# Designing a minibinder against a DUF1436 domain-containing protein

The target was a DUF1436 domain-containing protein from Bacillota, possibly a single domain of it.

Target sequence: MEVVIIMGLFDKFKRKIPPMVQVFYNQDFGFLIVPNAVEKTMGCHISIEPTEKVMPDCSSDDLGNAVIRAIKIAKKIPKVDEKALSNYWKQTKYKGYIAFSRHFQAISIRVIGNELKIKRWVTDNKGYVPASDEEAQIISMKITDYELGLFIKRMFNIED

Its site comprised strands, including the stretch from Gly43 to Ser47, along with neighbouring loops and helices. It presented aromatic side chains (Trp89, Tyr97, Trp121), basic ones (Arg110, Lys117, Lys119) and acidic ones (Glu39, Glu82, Asp133).

The starting binder had 70 residues: SRVIEVLKAIGSGQEDQVPEEMKDILKKVKKILKGVNVKYDDGPLNLGNISQKQLKELKKYVLKVRKEEQ

Structure prediction before any mutation:
Amino acid sequence: MEVVIIMGLFDKFKRKIPPMVQVFYNQDFGFLIVPNAVEKTMGCHISIEPTEKVMPDCSSDDLGNAVIRAIKIAKKIPKVDEKALSNYWKQTKYKGYIAFSRHFQAISIRVIGNELKIKRWVTDNKGYVPASDEEAQIISMKITDYELGLFIKRMFNIED
Amino acid sequence: SRVIEVLKAIGSGQEDQVPEEMKDILKKVKKILKGVNVKYDDGPLNLGNISQKQLKELKKYVLKVRKEEQ
């Protein structure tokens, strides 16, 4: 296996960790928009503050604005330690993450170059499982906040 | 590092493929991460619902193992 030789060059490119935001939706609660940062020791994503709640009957523009704000946070604060960790789901009525995950639909949004890579996360008995990359949607960052909000509503099967 | 490799195995559902020499690391990591939804998703791991205390403990363990790896 000659992955080591190739990794010298490609490892440099693979170490760029795209900024990530999660969006959670429940028809009674609304949207919970959660920026992520990379924990510097582990190299893993953790959820950080500030998180935003958007009402379930929000306009697509309001939703898109909130998501763009979270993306900006994720870009601006790329690396953190454990003090930054958010337990964002605790602002809901659900007592634990597993219960939360059974009642909220979820997507992840990654910024890759000038594009957004958007994936659904589905729940199982242990929490969320990301959909495969073949199911990811790729959209341009040049879209308006309104267009982004509308796209996200469609990902959650919300009728405008 | 070995701890990160073990975490990737947990997050991808491949714990049974962890080599025998790493089984002690696997046991320790699973103890630290009791109840945590670990996900490997085409990029960095996502630690889902880890607590701050669990993350501190995991980081301490990662650093300990890195010092031993030379």

All structures and binding outcomes described here came from computation, not measurement. Each trial made substitutions in the template, the best binder up to that point, and was compared with it.

## Trial 1: P44Q

P44Q was predicted to be advantageous and entered the template. In the binder's second strand, glutamine lay against target Ile17 and His45, as proline had. Nearby, binder Leu45 gained contact with target Cys44, and binder Leu47 with target Ile46. Removing proline's backbone constraint may have let the strand settle more closely.

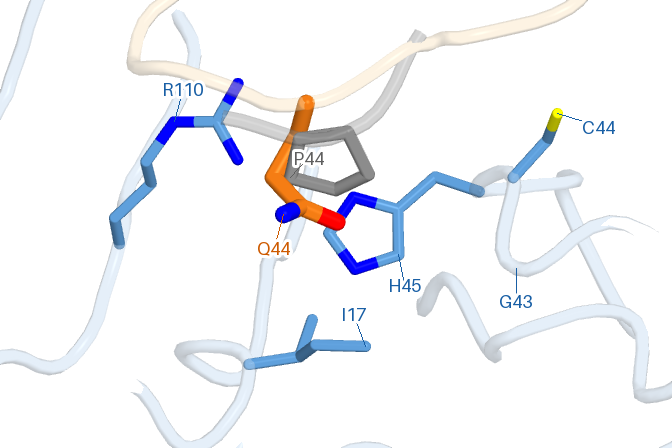
P44Q is shown with target Ile17, His45 and Arg110; in close-ups, the old side chain is gray, the new one orange and target residues blue. Dashes in these pictures mark polar contacts in a single prediction; the description keeps to bonds found in a majority of the models.

## Trial 2: I4M

I4M left predicted binding essentially unchanged and was not kept. Both hydrophobic side chains reached from the binder's first helix to target Met42.

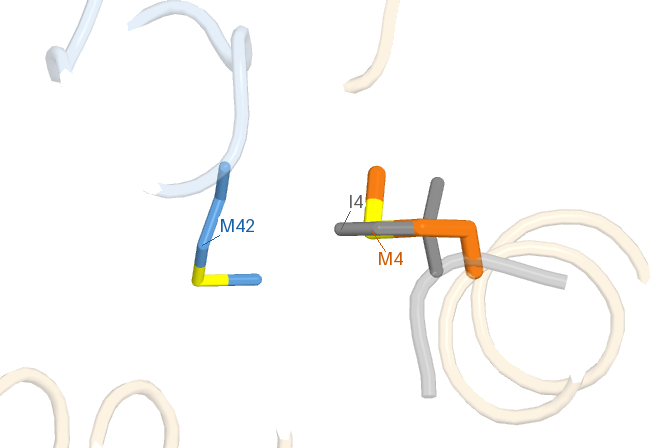
I4M is shown with target Met42.

## Trial 3: N37D and Q52P

Predicted binding was stronger with N37D and Q52P, and both were carried forward. In the binder's first strand, Asp37 kept asparagine's hydrogen bond to the target Tyr128 backbone and added one to target Tyr97. In the third helix, Pro52 gave up a hydrogen bond to the target Glu82 backbone but gained nonpolar contact with target Leu85. Either change could have been responsible.

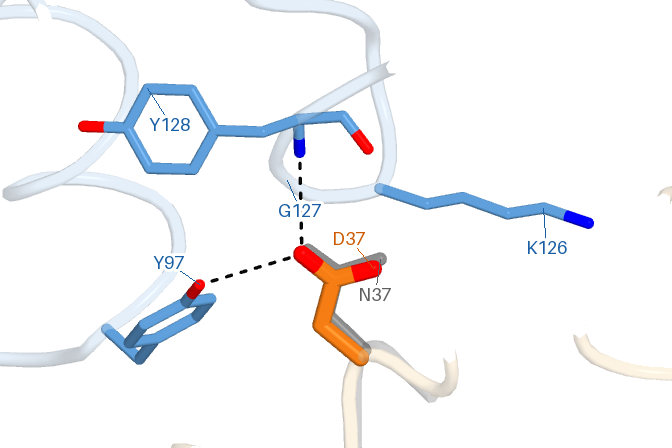
N37D is shown with target Tyr97, Gly127 and Tyr128.

## Trial 4: I4A, N49E and K59R

Together, I4A, N49E and K59R were expected to reduce affinity and were discarded. Binder Ala4 no longer reached target Met42, while Glu49 stayed against target Trp89 and Tyr97. Binder Arg59 added a salt bridge to target Glu82 but left target Thr41. Lost packing, or a charge beside aromatic rings, may have outweighed the new ion pair.

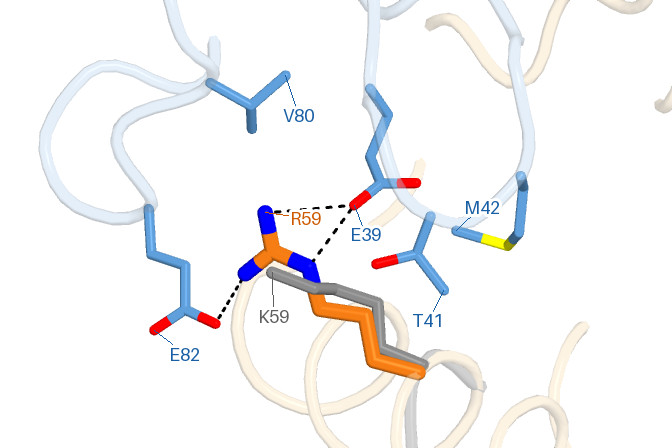
K59R is shown with target Glu39, Thr41 and Glu82.

## Trial 5: K8V, L47F and L58F

The combination of K8V, L47F and L58F was predicted to be damaging, so the template stood. Binder position 8 stayed clear of the target, and position 58 still met target Met42. Binder Phe47, however, lost leucine's backbone hydrogen bonding with target His45 and its contact with target Ile46. The bulkier ring may have disturbed the pairing of the strands.

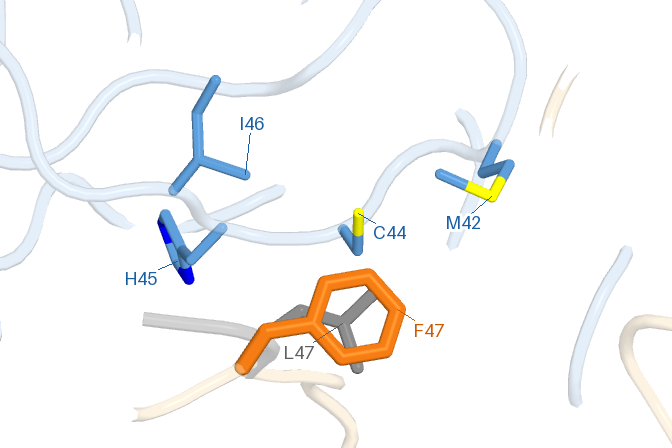
L47F is shown with target Met42, Cys44, His45 and Ile46.

## Trial 6: N46V, G48M and K59V

N46V, G48M and K59V were expected to enhance affinity, and all joined the template. Binder Asn46 had touched only target His45, whereas valine also reached target Met20 and Trp121. Binder Met48 replaced glycine's backbone hydrogen bond to target Ser47 with packing against target Tyr97 and Trp121. Binder Val59 stayed beside target Glu39 and Thr41 without lysine's salt bridge. Burial of the aromatic surface plausibly helped, although no substitution was tested alone.

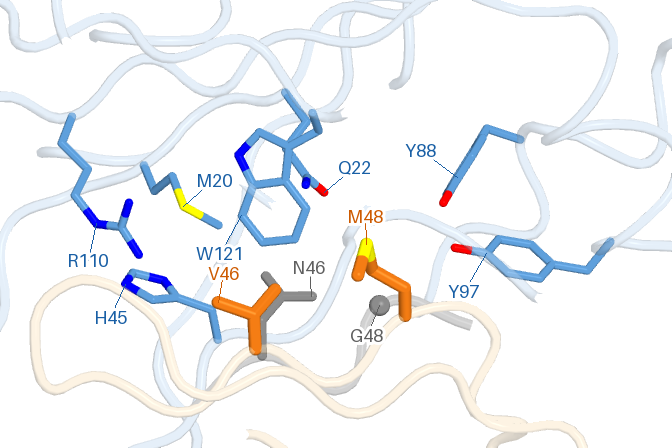
N46V and G48M are shown with target Met20, His45, Tyr97 and Trp121.

## Trial 7: P52M

P52M was predicted to be tolerated but was not adopted. Methionine retained proline's contact with target Leu85 and lost that with target Glu82, suggesting that the ring itself was dispensable.

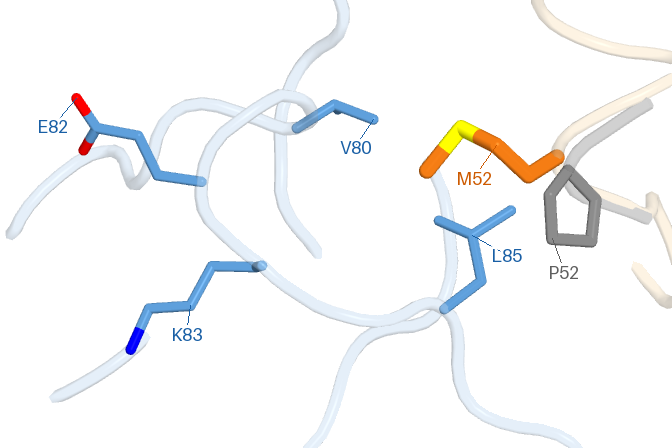
P52M is shown with target Glu82 and Leu85.

## Trial 8: L47P and L55N

With L47P and L55N, predicted binding was weaker, and both were dropped. Binder Pro47 still touched target Cys44 and Ile46 but, lacking an amide hydrogen, lost the backbone bonding to target His45. In the third helix, polar Asn55 only grazed target Leu85, against which leucine had rested. Either loss could have mattered.

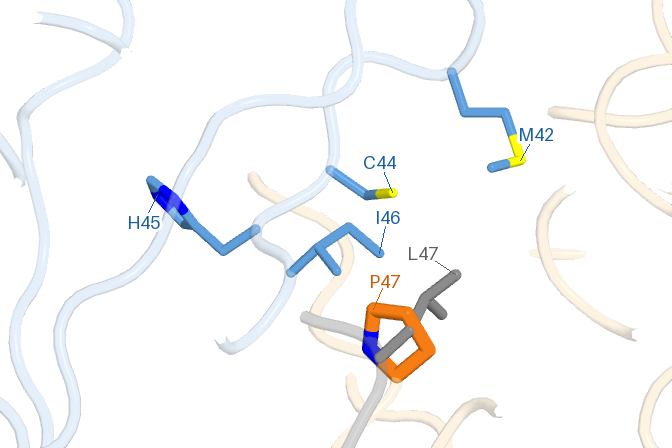
L47P is shown with target Cys44, His45 and Ile46.

## Trial 9: D37N and S51L

D37N and S51L made no clear difference to predicted affinity and were set aside. Binder Asn37 preserved the hydrogen bonds to target Tyr97 and Tyr128, so the charge appeared unnecessary. Leucine at binder loop position 51, like serine, only skimmed target Leu85.

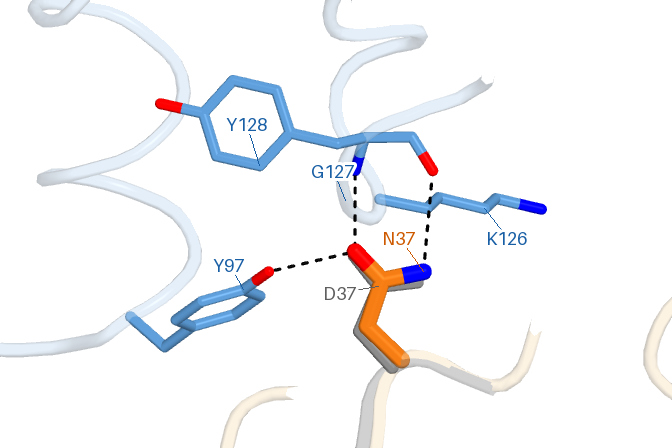
D37N is shown with target Tyr97, Gly127 and Tyr128.

## Trial 10: K56Y

Predicted binding held steady with K56Y, and the template remained. In the binder's third helix, lysine had only brushed target Glu82, and tyrosine found no lasting partner.

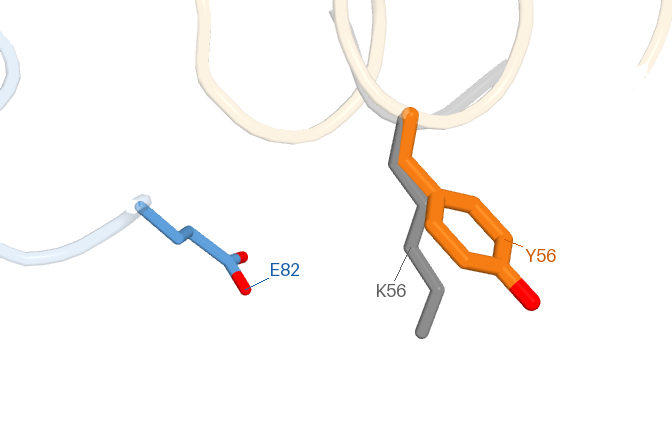
K56Y is shown with target Glu82.

## Trial 11: I4N, K39R and K56E

I4N, K39R and K56E were predicted to be tolerated together, and none was retained. Binder Asn4 exchanged packing against target Met42 for a hydrogen bond to its backbone, while Glu56 made no stable contact. In the first strand, Arg39 kept lysine's contacts with target Trp121 and Pro130 and added a salt bridge to target Asp124, with no evident net benefit.

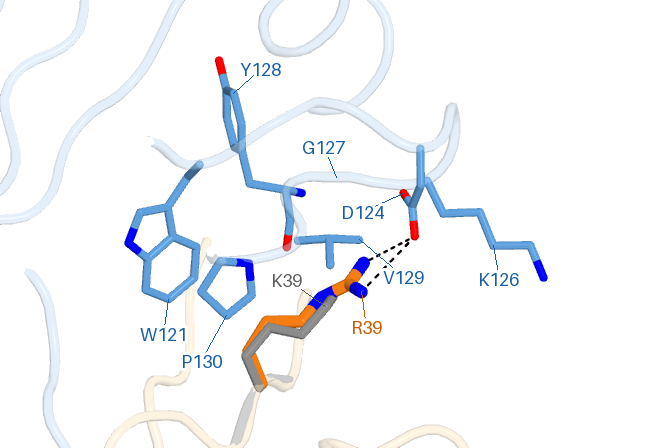
K39R is shown with target Trp121, Asp124, Tyr128 and Pro130.

## Trial 12: D42E and L63V

D42E with L63V was expected to leave affinity about the same, so the template stayed. In the loop between the binder's strands, Glu42 kept aspartate's salt bridges to target Lys117 and Lys119 but lost the one to Arg110. Either acid seemed to suit this basic patch. Binder Val63 largely withdrew from target Thr41.

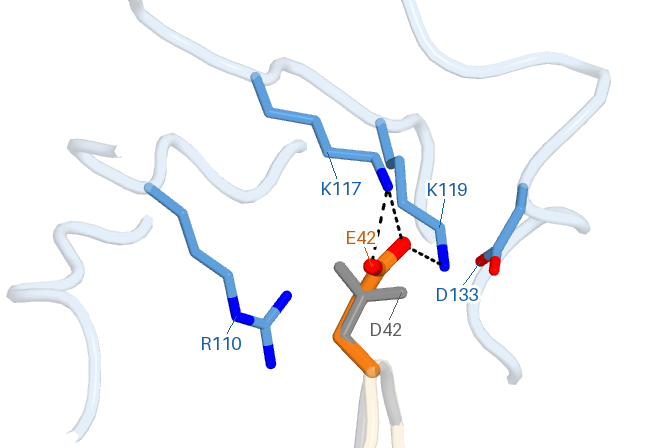
D42E is shown with target Arg110, Lys117, Lys119 and Asp133.

## Trial 13: D37T

D37T was neutral for predicted binding and was not kept. Threonine lost the hydrogen bonds to target Tyr97 and Tyr128, so these were apparently not essential. New contacts from binder Met48 to target Phe24 and Tyr128 may have compensated.

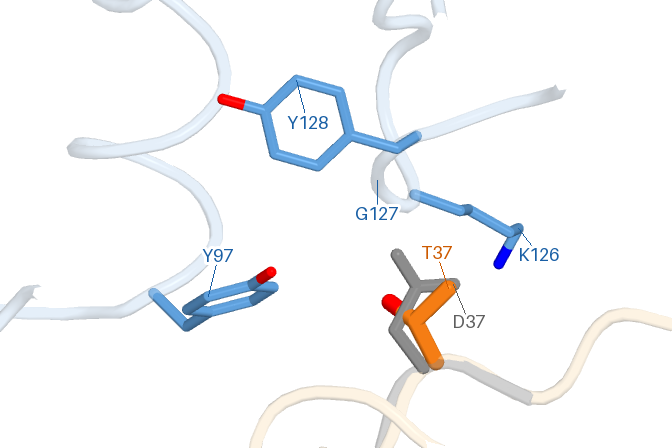
D37T is shown with target Tyr97, Gly127 and Tyr128.

## Trial 14: K39Y and Q44Y

Predicted binding was much weaker with K39Y and Q44Y, and the pair was rejected. Binder Tyr39 preserved most of lysine's contacts. Binder Tyr44 lost the hydrogen bonds that glutamine made in this template to target His45 and Arg110, and binder Asp42 lost its salt bridge to target Lys119. Disruption of this polar network was a plausible cause.

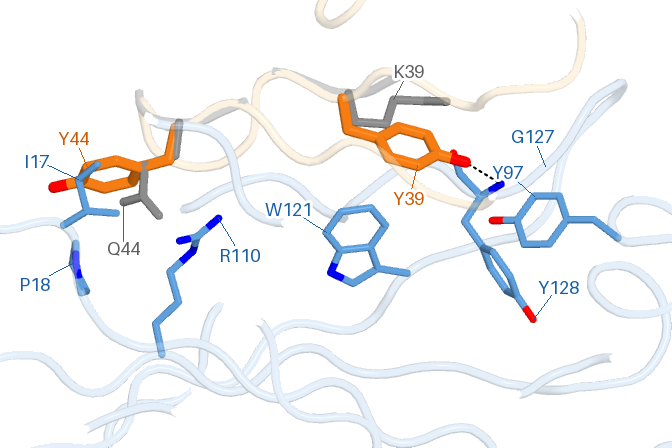
Q44Y and K39Y are shown with target Ile17, Pro18, Arg110, Trp121 and Tyr128.

## Trial 15: D37W, D42R and Q44W

D37W, D42R and Q44W were predicted to be severely damaging and were discarded. The binder shifted on the target. Its Arg42 brought positive charge to the basic patch and forfeited aspartate's salt bridges. The tryptophans at binder positions 37 and 44 touched the target but lost their predecessors' hydrogen bonds. Charge reversal and bulk may both have contributed.

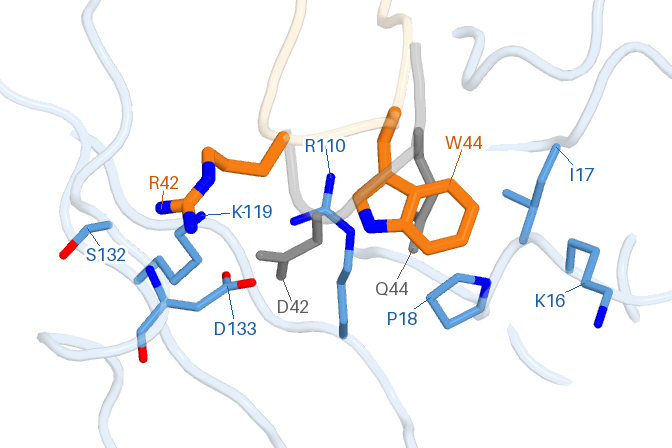
Q44W and D42R are shown with target Ile17, Arg110, Lys119 and Asp133.

## Trial 16: V29A, S51T and L63K

Predicted affinity scarcely moved with V29A, S51T and L63K, which were not adopted. Binder position 29, in the second helix, stayed off the interface, and position 51 remained marginal. Binder Lys63 met target Thr41 as leucine had, perhaps through its aliphatic stem.

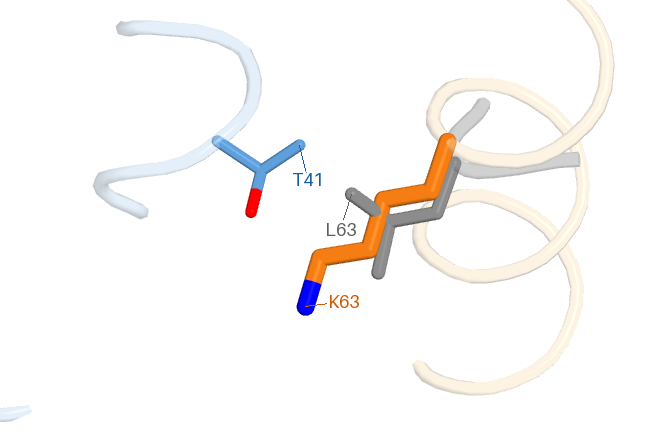
L63K is shown with target Thr41.

## Trial 17: S51V

S51V was predicted to be tolerated, leaving the template as it was. Valine only grazed target Leu85 and Asn87, offering little more than serine's light touch.

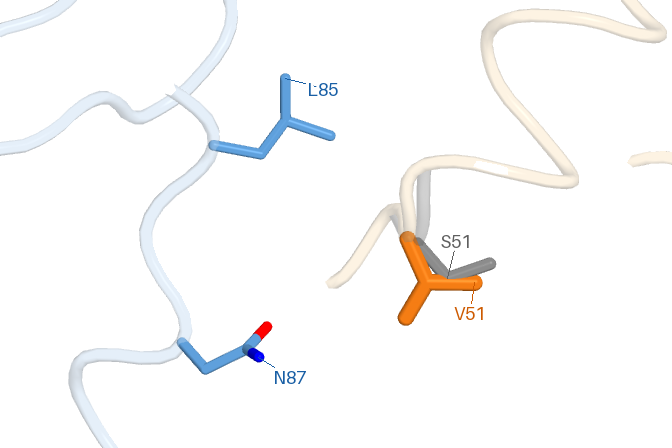
S51V is shown with target Leu85 and Asn87.

## Trial 18: D37Y, M48Y and K56N

D37Y, M48Y and K56N were expected to reduce affinity sharply and were dropped. The binder moved, with Tyr37 trading aspartate's hydrogen bonds for contact with target Val129. Binder Tyr48 lay against target Pro130, abandoning methionine's partners Tyr97 and Trp121, while Asn56 remained peripheral. The rings may have been too large for the original arrangement.

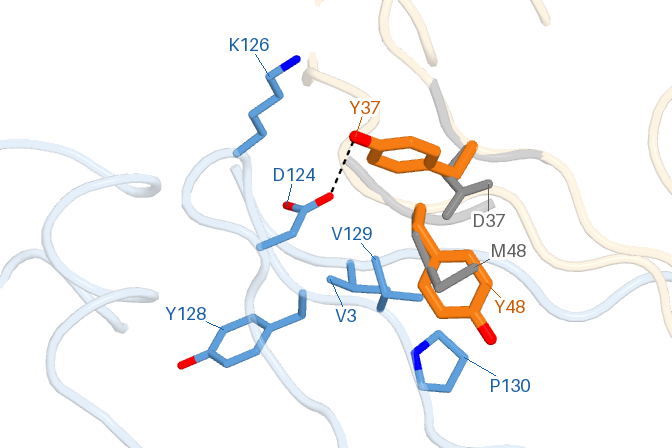
D37Y and M48Y are shown with target Tyr128, Val129 and Pro130, with the old binder laid onto the new pose.

## Trial 19: D37N and V46I

D37N and V46I gave predicted binding similar to the template's and were not kept. Binder Asn37 again preserved aspartate's hydrogen bonds, and Ile46 matched valine's contacts with target Met20, His45 and Trp121.

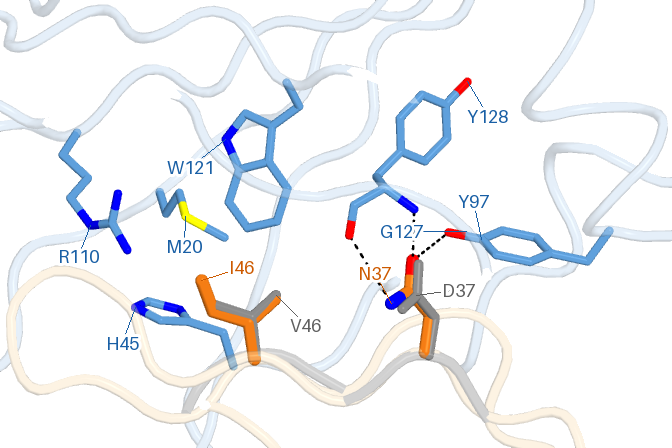
D37N and V46I are shown with target Met20, His45, Tyr97, Trp121 and Tyr128.

## The final design

The best design came from trial 6 and carried N37D, P44Q, N46V, G48M, Q52P and K59V. Its predicted binding was far stronger than that of the starting binder, and its interface was modelled with confidence.

Final sequence: SRVIEVLKAIGSGQEDQVPEEMKDILKKVKKILKGVDVKYDDGQLVLMNISPKQLKELVKYVLKVRKEEQ

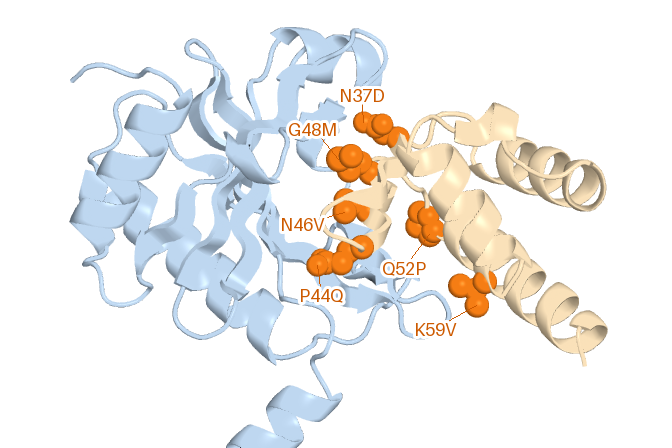
The final complex is shown with the target pale blue, the binder pale orange and side chains that differ from the start as orange spheres.

## What this target wants from a binder

The predictions favored a binder strand paired with the target backbone at His45 through binder Leu45 and Leu47. Along it, they favored valine or isoleucine at 46 and methionine at 48, covering target Met20, Tyr97 and Trp121, and glutamine at 44, bonding to target His45 and Arg110.

Acids at binder positions 41 and 42 complemented the target's basic patch. Position 39 accepted lysine or arginine, and position 37 a small polar residue. Nonpolar residues at binder positions 52, 55, 58, 59 and 62 covered target Leu85, Thr41 and Met42, while positions 51, 56 and 63 were permissive.

The predictions disfavored designs with aromatic residues at binder positions 37, 44 or 48, arginine at 42, phenylalanine or proline at 47, or asparagine at 55. Each of these appeared only alongside other substitutions, so their individual costs remained uncertain.